# Nanobody design against an Armatimonadota DUF1844 protein

The starting design was a 119-residue nanobody (VHH) that sat on a largely helical surface of its target, a DUF1844 domain-containing protein from Armatimonadota. Nothing was tested at the bench: all structures and effects on binding are a model's predictions.

Target sequence, possibly a single domain of the protein: MDKAAGEPKEPIDVHLLAAVMAEQLAGIAWCKLGLQPDPVTGKIEKDLDQAKTAIDLVAYLATVVDPKLDEDDRRRMNGLVRDLRLNYVEKRKEAGDGS

Starting nanobody: QVQLVESGGGLVQAGGSLRLSCTASGRTFSINAMAWFRQAPGKEREFLATVTWGLGLTYYMDSVKGRFTISRDKGKNTVYLQMDSLKPEDTAVYYCTAMRLGIGSESYWGQGTQVTVSS

Modelled complex:
Amino acid sequence: MDKAAGEPKEPIDVHLLAAVMAEQLAGIAWCKLGLQPDPVTGKIEKDLDQAKTAIDLVAYLATVVDPKLDEDDRRRMNGLVRDLRLNYVEKRKEAGDGS
Amino acid sequence: QVQLVESGGGLVQAGGSLRLSCTASGRTFSINAMAWFRQAPGKEREFLATVTWGLGLTYYMDSVKGRFTISRDKGKNTVYLQMDSLKPEDTAVYYCTAMRLGIGSESYWGQGTQVTVSS
Repeated sequence: MDKAAGEPKEPIDVHLLAAVMAEQLAGIAWCKLGLQPDPVTGKIEKDLDQAKTAIDLVAYLATVVDPKLDEDDRRRMNGLVRDLRLNYVEKRKEAGDGS
Repeated sequence: QVQLVESGGGLVQAGGSLRLSCTASGRTFSINAMAWFRQAPGKEREFLATVTWGLGLTYYMDSVKGRFTISRDKGKNTVYLQMDSLKPEDTAVYYCTAMRLGIGSESYWGQGTQVTVSS
């Protein structure tokens, strides 16, 4: 018989929050690269300056969470950062070619 | 707004294994982490493990690291807890949570599932 969960009172873990923030910013970075619809407007629109800002934040947050990650998780995070950067370079080349 | 349904609990002998499942439904789009807690009779509820929803990054309490594994299946909106090398001390009600971490954080809780480890 259980009681409904009374909430445990644990302080927010900054590394867990940083991991969640990195994932959210990566999602926005994909949008600003023009590869996913914007979650507010539903439209696909590139903004490469904002993409770069988001990607740089993801990369920094990845360094913050790195000591807490096991090997498989570290590889997933590093792969995400690398994939975002590669797509940014590719989209920047396209913009320079077709500007 | 989010409903959680836990399953997989039961009676098992020491040294055995169980796999718990927890499926989320409702307005789940903002959920960014899921976790397991447990509460033994007469004790405070205890955090065990969490997994992030995006990449599946995991964090464990030292007391269960190596014996318990949290994972998730995004397509089924389900988090799992694989529990190996169970001991009588693991006897507890196990609770699943779903969380939206950030400003104005919210959490949702399942009803709990009983795990009993006999010697």

Residues are numbered sequentially along each chain, without an antibody numbering scheme.

CDR2 supplied most of the starting interface. Binder T52 and the backbones of G54 and L55 hydrogen-bonded to target E23, and L55 also lay against target E23 and M77. Binder L57 rested on target L69 and D73, while T58 hydrogen-bonded to that aspartate. Binder T50 touched target L16, and Y59 touched both L16 and K68.

Outside CDR2, binder N32 in CDR1 met target V20, and L101 in CDR3 met target L16 and L17. Framework residues R45 and W109 lay against the target's N-terminal loop, around E7 and P8.

Each mutant was built on the incumbent, the best design up to that point, and compared with it. Mutations always refer to the binder.

## 1. L57I

The L57I substitution was predicted to reduce affinity for the target. In the incumbent, this CDR2 leucine lay against target L69 and D73. With isoleucine, the model could not place the binder with confidence, so there were no reliable new contacts to compare.

The two side chains are equally large and similarly hydrophobic, but isoleucine branches right next to the backbone. That shape may have fitted the site poorly or disturbed the loop. The starting design remained the incumbent.

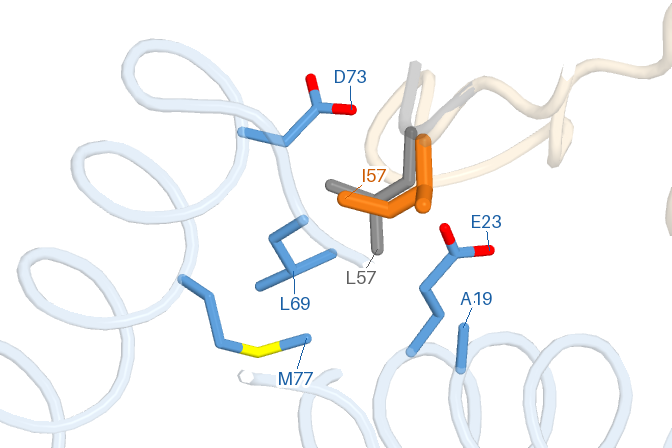
L57I near target A19, E23, L69, D73 and M77, with the old side chain in gray, the new one in orange and target residues in blue. Only one of the repeated predictions is pictured each time, with dashes for its possible hydrogen bonds; the description keeps to bonds found in a majority of the models.

## 2. N32Y

Relative to the incumbent, N32Y probably bound worse, according to the model. The CDR1 asparagine had rested on target V20, and the tyrosine mutant yielded no trustworthy arrangement of the complex. A large, rigid ring may have been hard to accommodate against this helix, although there were no dependable contacts to confirm it. N32 was retained.

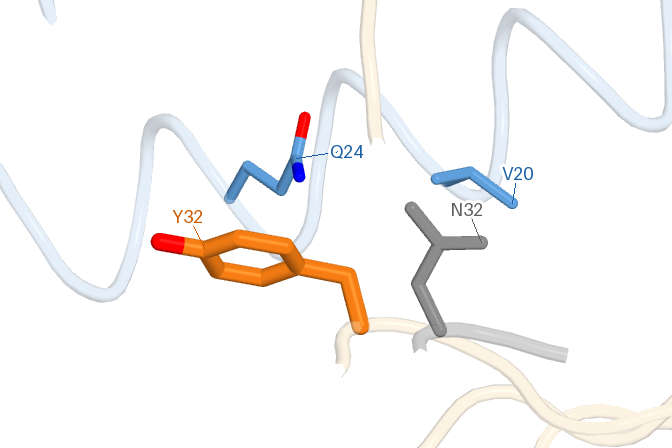
N32Y beside target V20 and Q24.

## 3. Y59F

Y59F seemed to enhance predicted affinity greatly. The CDR2 tyrosine had touched target L16 and K68. Phenylalanine kept both and also reached A19, V65 and L69, settling among hydrophobic side chains and the aliphatic stem of the lysine.

The only chemical difference was the loss of a hydroxyl. Burying that group is costly unless it finds a good hydrogen-bond partner, so its removal plausibly let the ring sit more fully in this nonpolar pocket. The Y59F mutant became the incumbent.

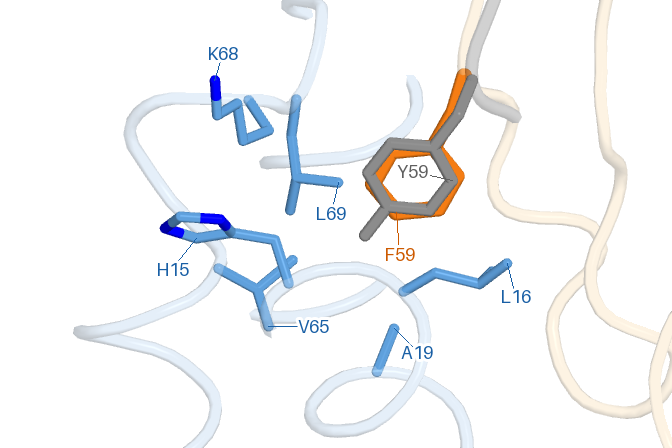
Y59F among target H15, L16, A19, V65, K68 and L69.

## 4. T58R

Computationally, the binder carrying T58R bound favorably compared with the incumbent. Threonine at this CDR2 position had hydrogen-bonded to target D73 through its side chain and backbone. Arginine preserved the backbone bond and formed salt bridges with target D70 and D73. Nearby, the backbone of binder G56 gained a hydrogen bond to target R76.

A long, positively charged side chain suits a patch of aspartates. The new arginine also came close to the like charge of target R76, but the attractions apparently outweighed any repulsion. T58R was carried forward with Y59F.

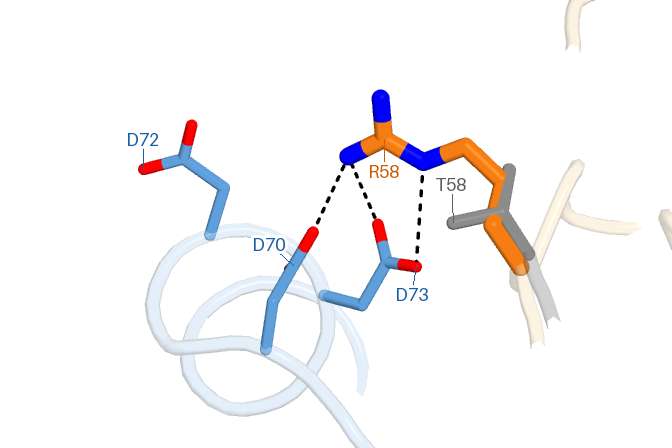
T58R next to target D70, D72 and D73.

## 5. F59Y

Per the model, binding after F59Y moved downward relative to the incumbent. This mutation restored the original tyrosine, now alongside R58. It hydrogen-bonded to the backbone of target H15 and lay against H15, K68 and L69, but lost phenylalanine's contacts with L16, A19 and V65.

Elsewhere, binder A33 picked up target L16, and binder L101 picked up target L17. Neither these contacts nor the hydrogen bond seemed to repay the lost packing in the pocket. F59 stayed.

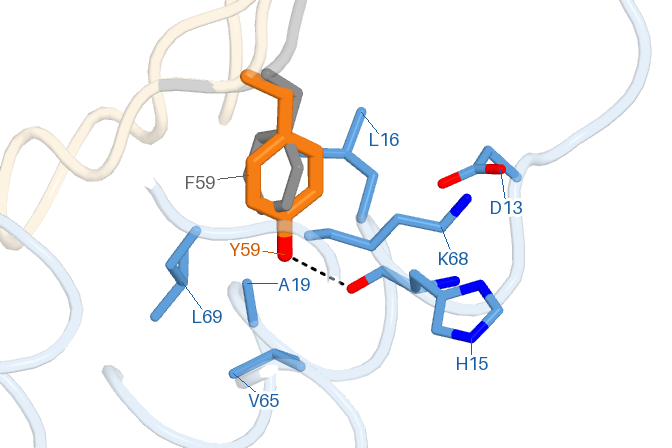
F59Y with target D13, H15, L16, A19, V65, K68 and L69 around it.

## 6. L57F and M99R

From what the model said, L57F and M99R together likely enhanced binding. At position 57 in CDR2, phenylalanine kept leucine's contacts with target L69 and D73 and extended to R76 and M77. In CDR3, M99 had made no consistent contact with the target, and R99 only grazed target L16. Binder T52 also gained packing against target V20.

The broader footprint of F57 offered the more obvious explanation, since a flat ring can lie against methionine and the nonpolar parts of charged side chains. Neither mutation was tried alone, however, so the gain could be credited only to the pair. Both joined F59 and R58 in the new incumbent.

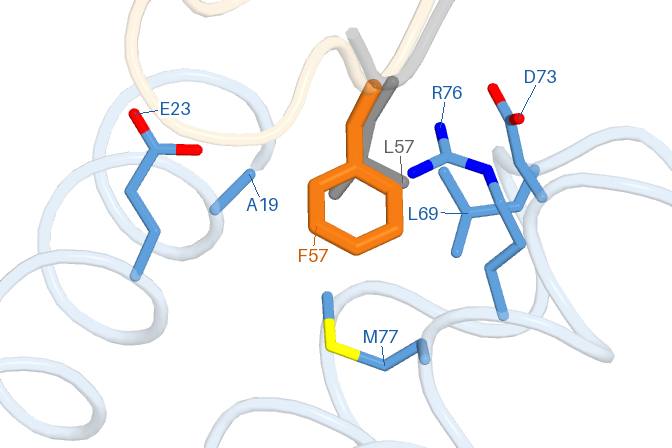
L57F among target A19, E23, L69, D73, R76 and M77.

## 7. N32Q

The N32Q substitution was predicted to be roughly neutral with respect to affinity. Glutamine rested on target V20 just as asparagine had. Binder A33 gained contact with target L16, and binder L101 with target L17 and V20, without an evident benefit.

Taken with N32Y, this suggested that the position could accept a slightly longer, flexible amide more easily than a bulky ring. The incumbent kept N32.

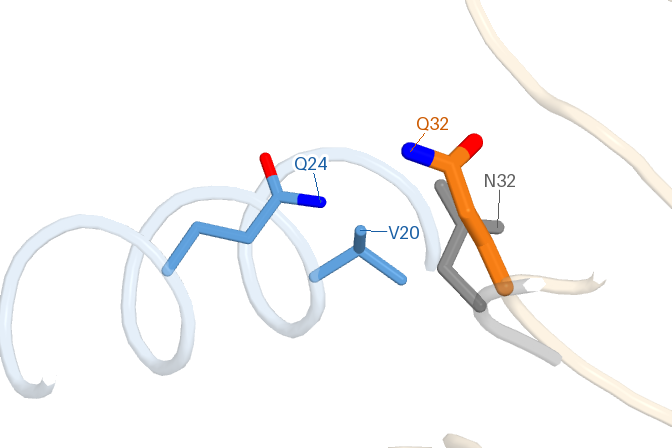
N32Q beside target V20 and Q24.

## 8. L55D

Relative to the incumbent, L55D probably bound far worse in the model. The CDR2 leucine had lain against target E23 while its backbone hydrogen-bonded to target E23 and R76. Aspartate preserved these interactions but brought a negative charge close to the glutamate.

Repulsion between the carboxylates was the likely cause, perhaps compounded by the cost of stripping water from them. A new salt bridge between binder R99 and target E10 did not rescue the mutant, and L55 was kept.

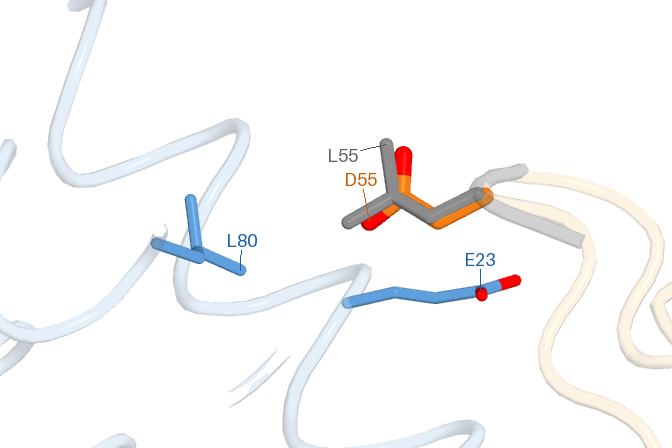
L55D near target E23 and L80.

## 9. N32Q and G102S

N32Q combined with G102S seemed to leave predicted affinity intact. Q32 again took over asparagine's contact with target V20. In CDR3, G102 had only brushed target L17, and serine made no lasting contact.

The extra packing by binder A33 and L101 matched that seen with N32Q alone. Since that single mutant was also about level with the incumbent, the serine appeared to contribute little either way. Neither mutation was adopted.

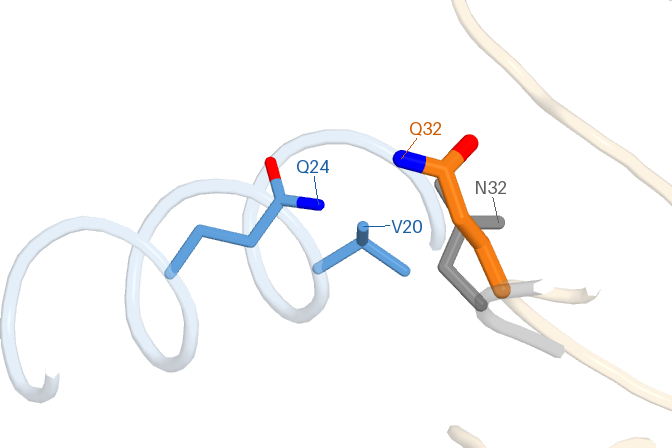
N32Q, from the double mutant, beside target V20 and Q24.

## 10. R58N and F59L

Computationally, the binder carrying R58N and F59L bound very unfavorably compared with the incumbent. Asparagine kept the backbone hydrogen bond to target D73 but gave up the salt bridges to D70 and D73, along with the close approach to target R76. Leucine touched target H15, A19 and K68, losing phenylalanine's hold on L16, V65 and L69. Binder A33 gained target L16, and binder T52 gained target A19.

Both charge pairing and hydrophobic filling were reduced, and either could have driven the decline. Their shares could not be separated. The incumbent was unchanged.

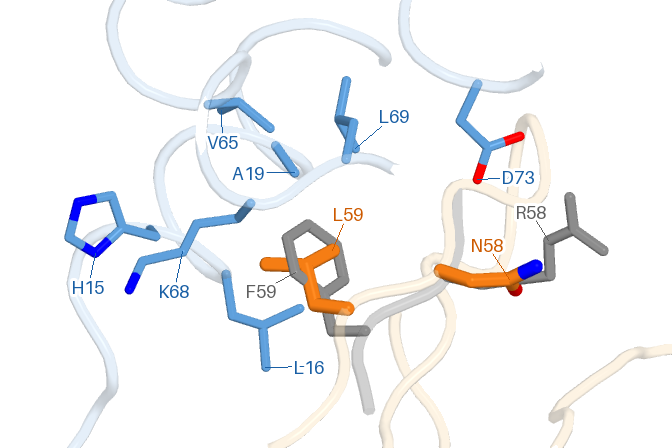
F59L and R58N with target H15, L16, A19, V65, K68, L69 and D73.

## 11. G56A

Per the model, binding after G56A moved neither appreciably up nor down relative to the incumbent. This CDR2 residue hydrogen-bonded to target R76 through its backbone, which alanine did as well. The added methyl group was apparently tolerated but found nothing new to touch. G56 remained.

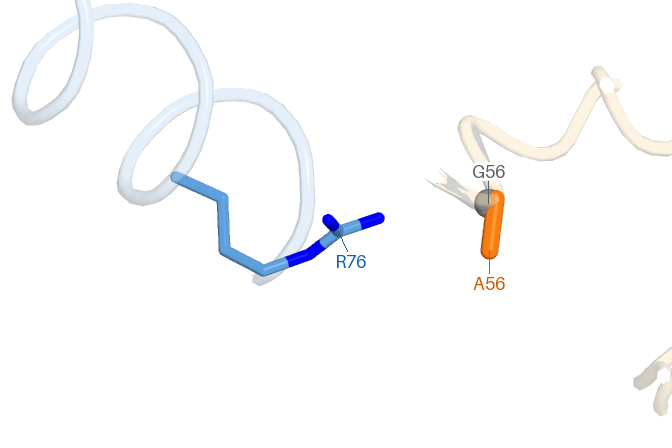
G56A next to target R76.

## 12. F59H

From what the model said, F59H likely diminished binding sharply. Histidine touched only target H15 and K68, giving up phenylalanine's packing on L16, A19, V65 and L69.

Although aromatic, histidine is smaller and considerably more polar. Together with the tyrosine comparisons, this suggested that the pocket favored a ring with no polar atoms to bury. The incumbent kept F59.

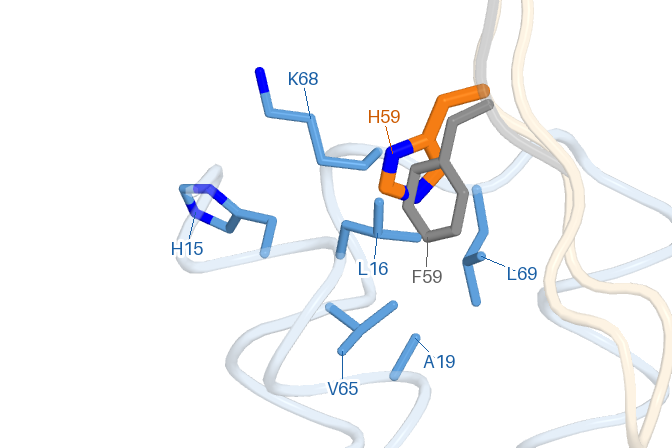
F59H among target H15, L16, A19, V65, K68 and L69.

## 13. T52M

The T52M substitution was predicted to reduce affinity for the target substantially. The CDR2 threonine had packed against target V20 and hydrogen-bonded to target E23. Methionine lay against A19 and E23 but no longer made that bond, while binder L101 picked up the contact with V20.

Threonine offers a hydroxyl and a methyl group in a compact side chain, a good match for a glutamate beside a valine. The lost hydroxyl, the added length or both may have been responsible. T52 was retained.

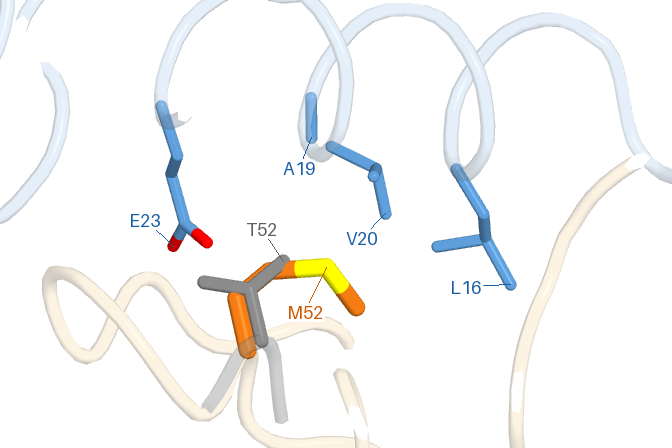
T52M facing target L16, A19, V20 and E23.

## 14. T52F

Relative to the incumbent, T52F probably bound much worse, as modelled. Phenylalanine kept threonine's contact with target V20 and added L16 and A19, but the hydrogen bond to E23 was again missing. Binder F59 gained target H15, binder L101 gained target V20, and binder R58 no longer sat close to target R76.

Wider hydrophobic contact did not compensate. Both replacements for T52 were larger and lacked its hydroxyl, so crowding and the missing bond remained plausible causes. The incumbent stood.

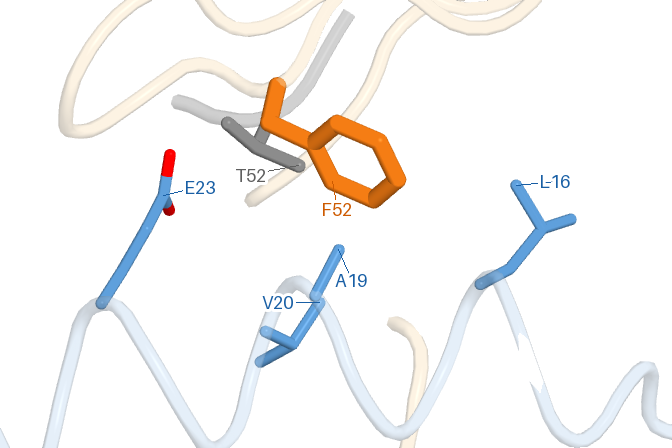
T52F facing target L16, A19, V20 and E23.

## 15. F57H

F57H seemed to diminish predicted affinity severely. Phenylalanine had spanned target L69, D73, R76 and M77, whereas the histidine mutant could not be positioned reliably on the target.

With no dependable new contacts, any explanation was tentative. A polar ring may have been unsuited to the neighborhood of target L69 and M77, where both leucine and phenylalanine had been accommodated. F57 stayed.

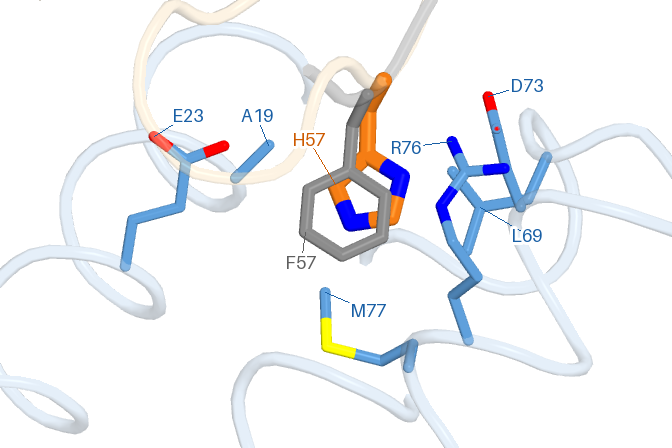
F57H near target A19, E23, L69, D73, R76 and M77.

## 16. L101F

Computationally, the binder carrying L101F bound comparably to the incumbent. This CDR3 leucine had rested on target L16 alone, while phenylalanine covered I12, L16, L17 and V20. Binder A33 also gained contact with target L16.

The ring was a reasonable chemical match for these hydrophobic residues, and the contacts did not explain why it brought no gain. The incumbent kept L101.

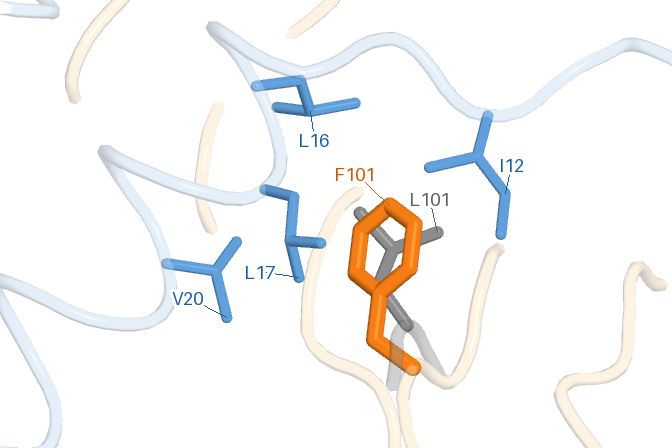
L101F against target I12, L16, L17 and V20.

## The final design

The best design overall was mutant 6, which carried L57F, T58R, Y59F and M99R. It was predicted to bind far better than the starting nanobody, and its interface was modelled with confidence. Framework residues F37, R45 and W109 lay against target E10, P8 and E7, respectively.

Final nanobody: QVQLVESGGGLVQAGGSLRLSCTASGRTFSINAMAWFRQAPGKEREFLATVTWGLGFRFYMDSVKGRFTISRDKGKNTVYLQMDSLKPEDTAVYYCTARRLGIGSESYWGQGTQVTVSS

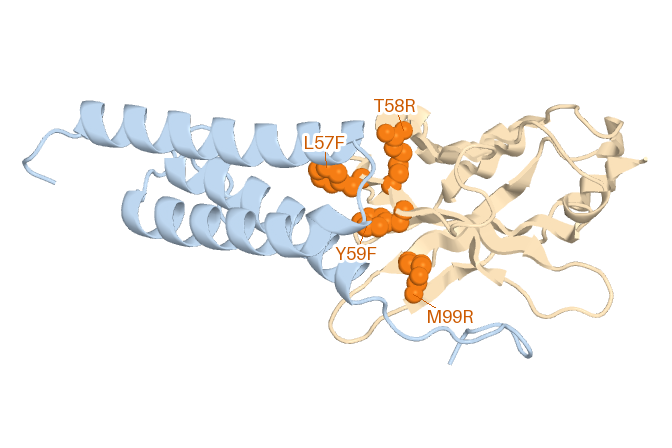
The final complex, with the target in pale blue, the binder in pale orange and the side chains that differ from the start as orange spheres.

## What this target wants from a binder

The predictions favored an interface carried by CDR2. At binder position 59, they preferred phenylalanine, filling the pocket formed by target L16, A19, V65, K68 and L69. At 58, they preferred arginine, paired with target D70 and D73. Position 57 suited a hydrophobic side chain without branching next to the backbone. The best design placed phenylalanine there against target L69, D73, R76 and M77, although its benefit was never separated from that of M99R.

Around target E23, the model favored the compact, hydrogen-bonding threonine at binder position 52 and the uncharged leucine at 55. Backbone hydrogen bonds from binder residues 54 to 56 tied the loop to target E23 and R76. Modest changes at binder positions 32, 56, 101 and 102 were tolerated without a predicted gain.

The predictions argued against polar rings at 57 or 59, isoleucine at 57, a negative charge at 55, large hydrophobic residues at 52 and tyrosine at 32. Additional contact alone did not reliably improve predicted binding. The favored designs put nonpolar rings against the target's hydrophobic side chains while keeping partners for its acidic ones.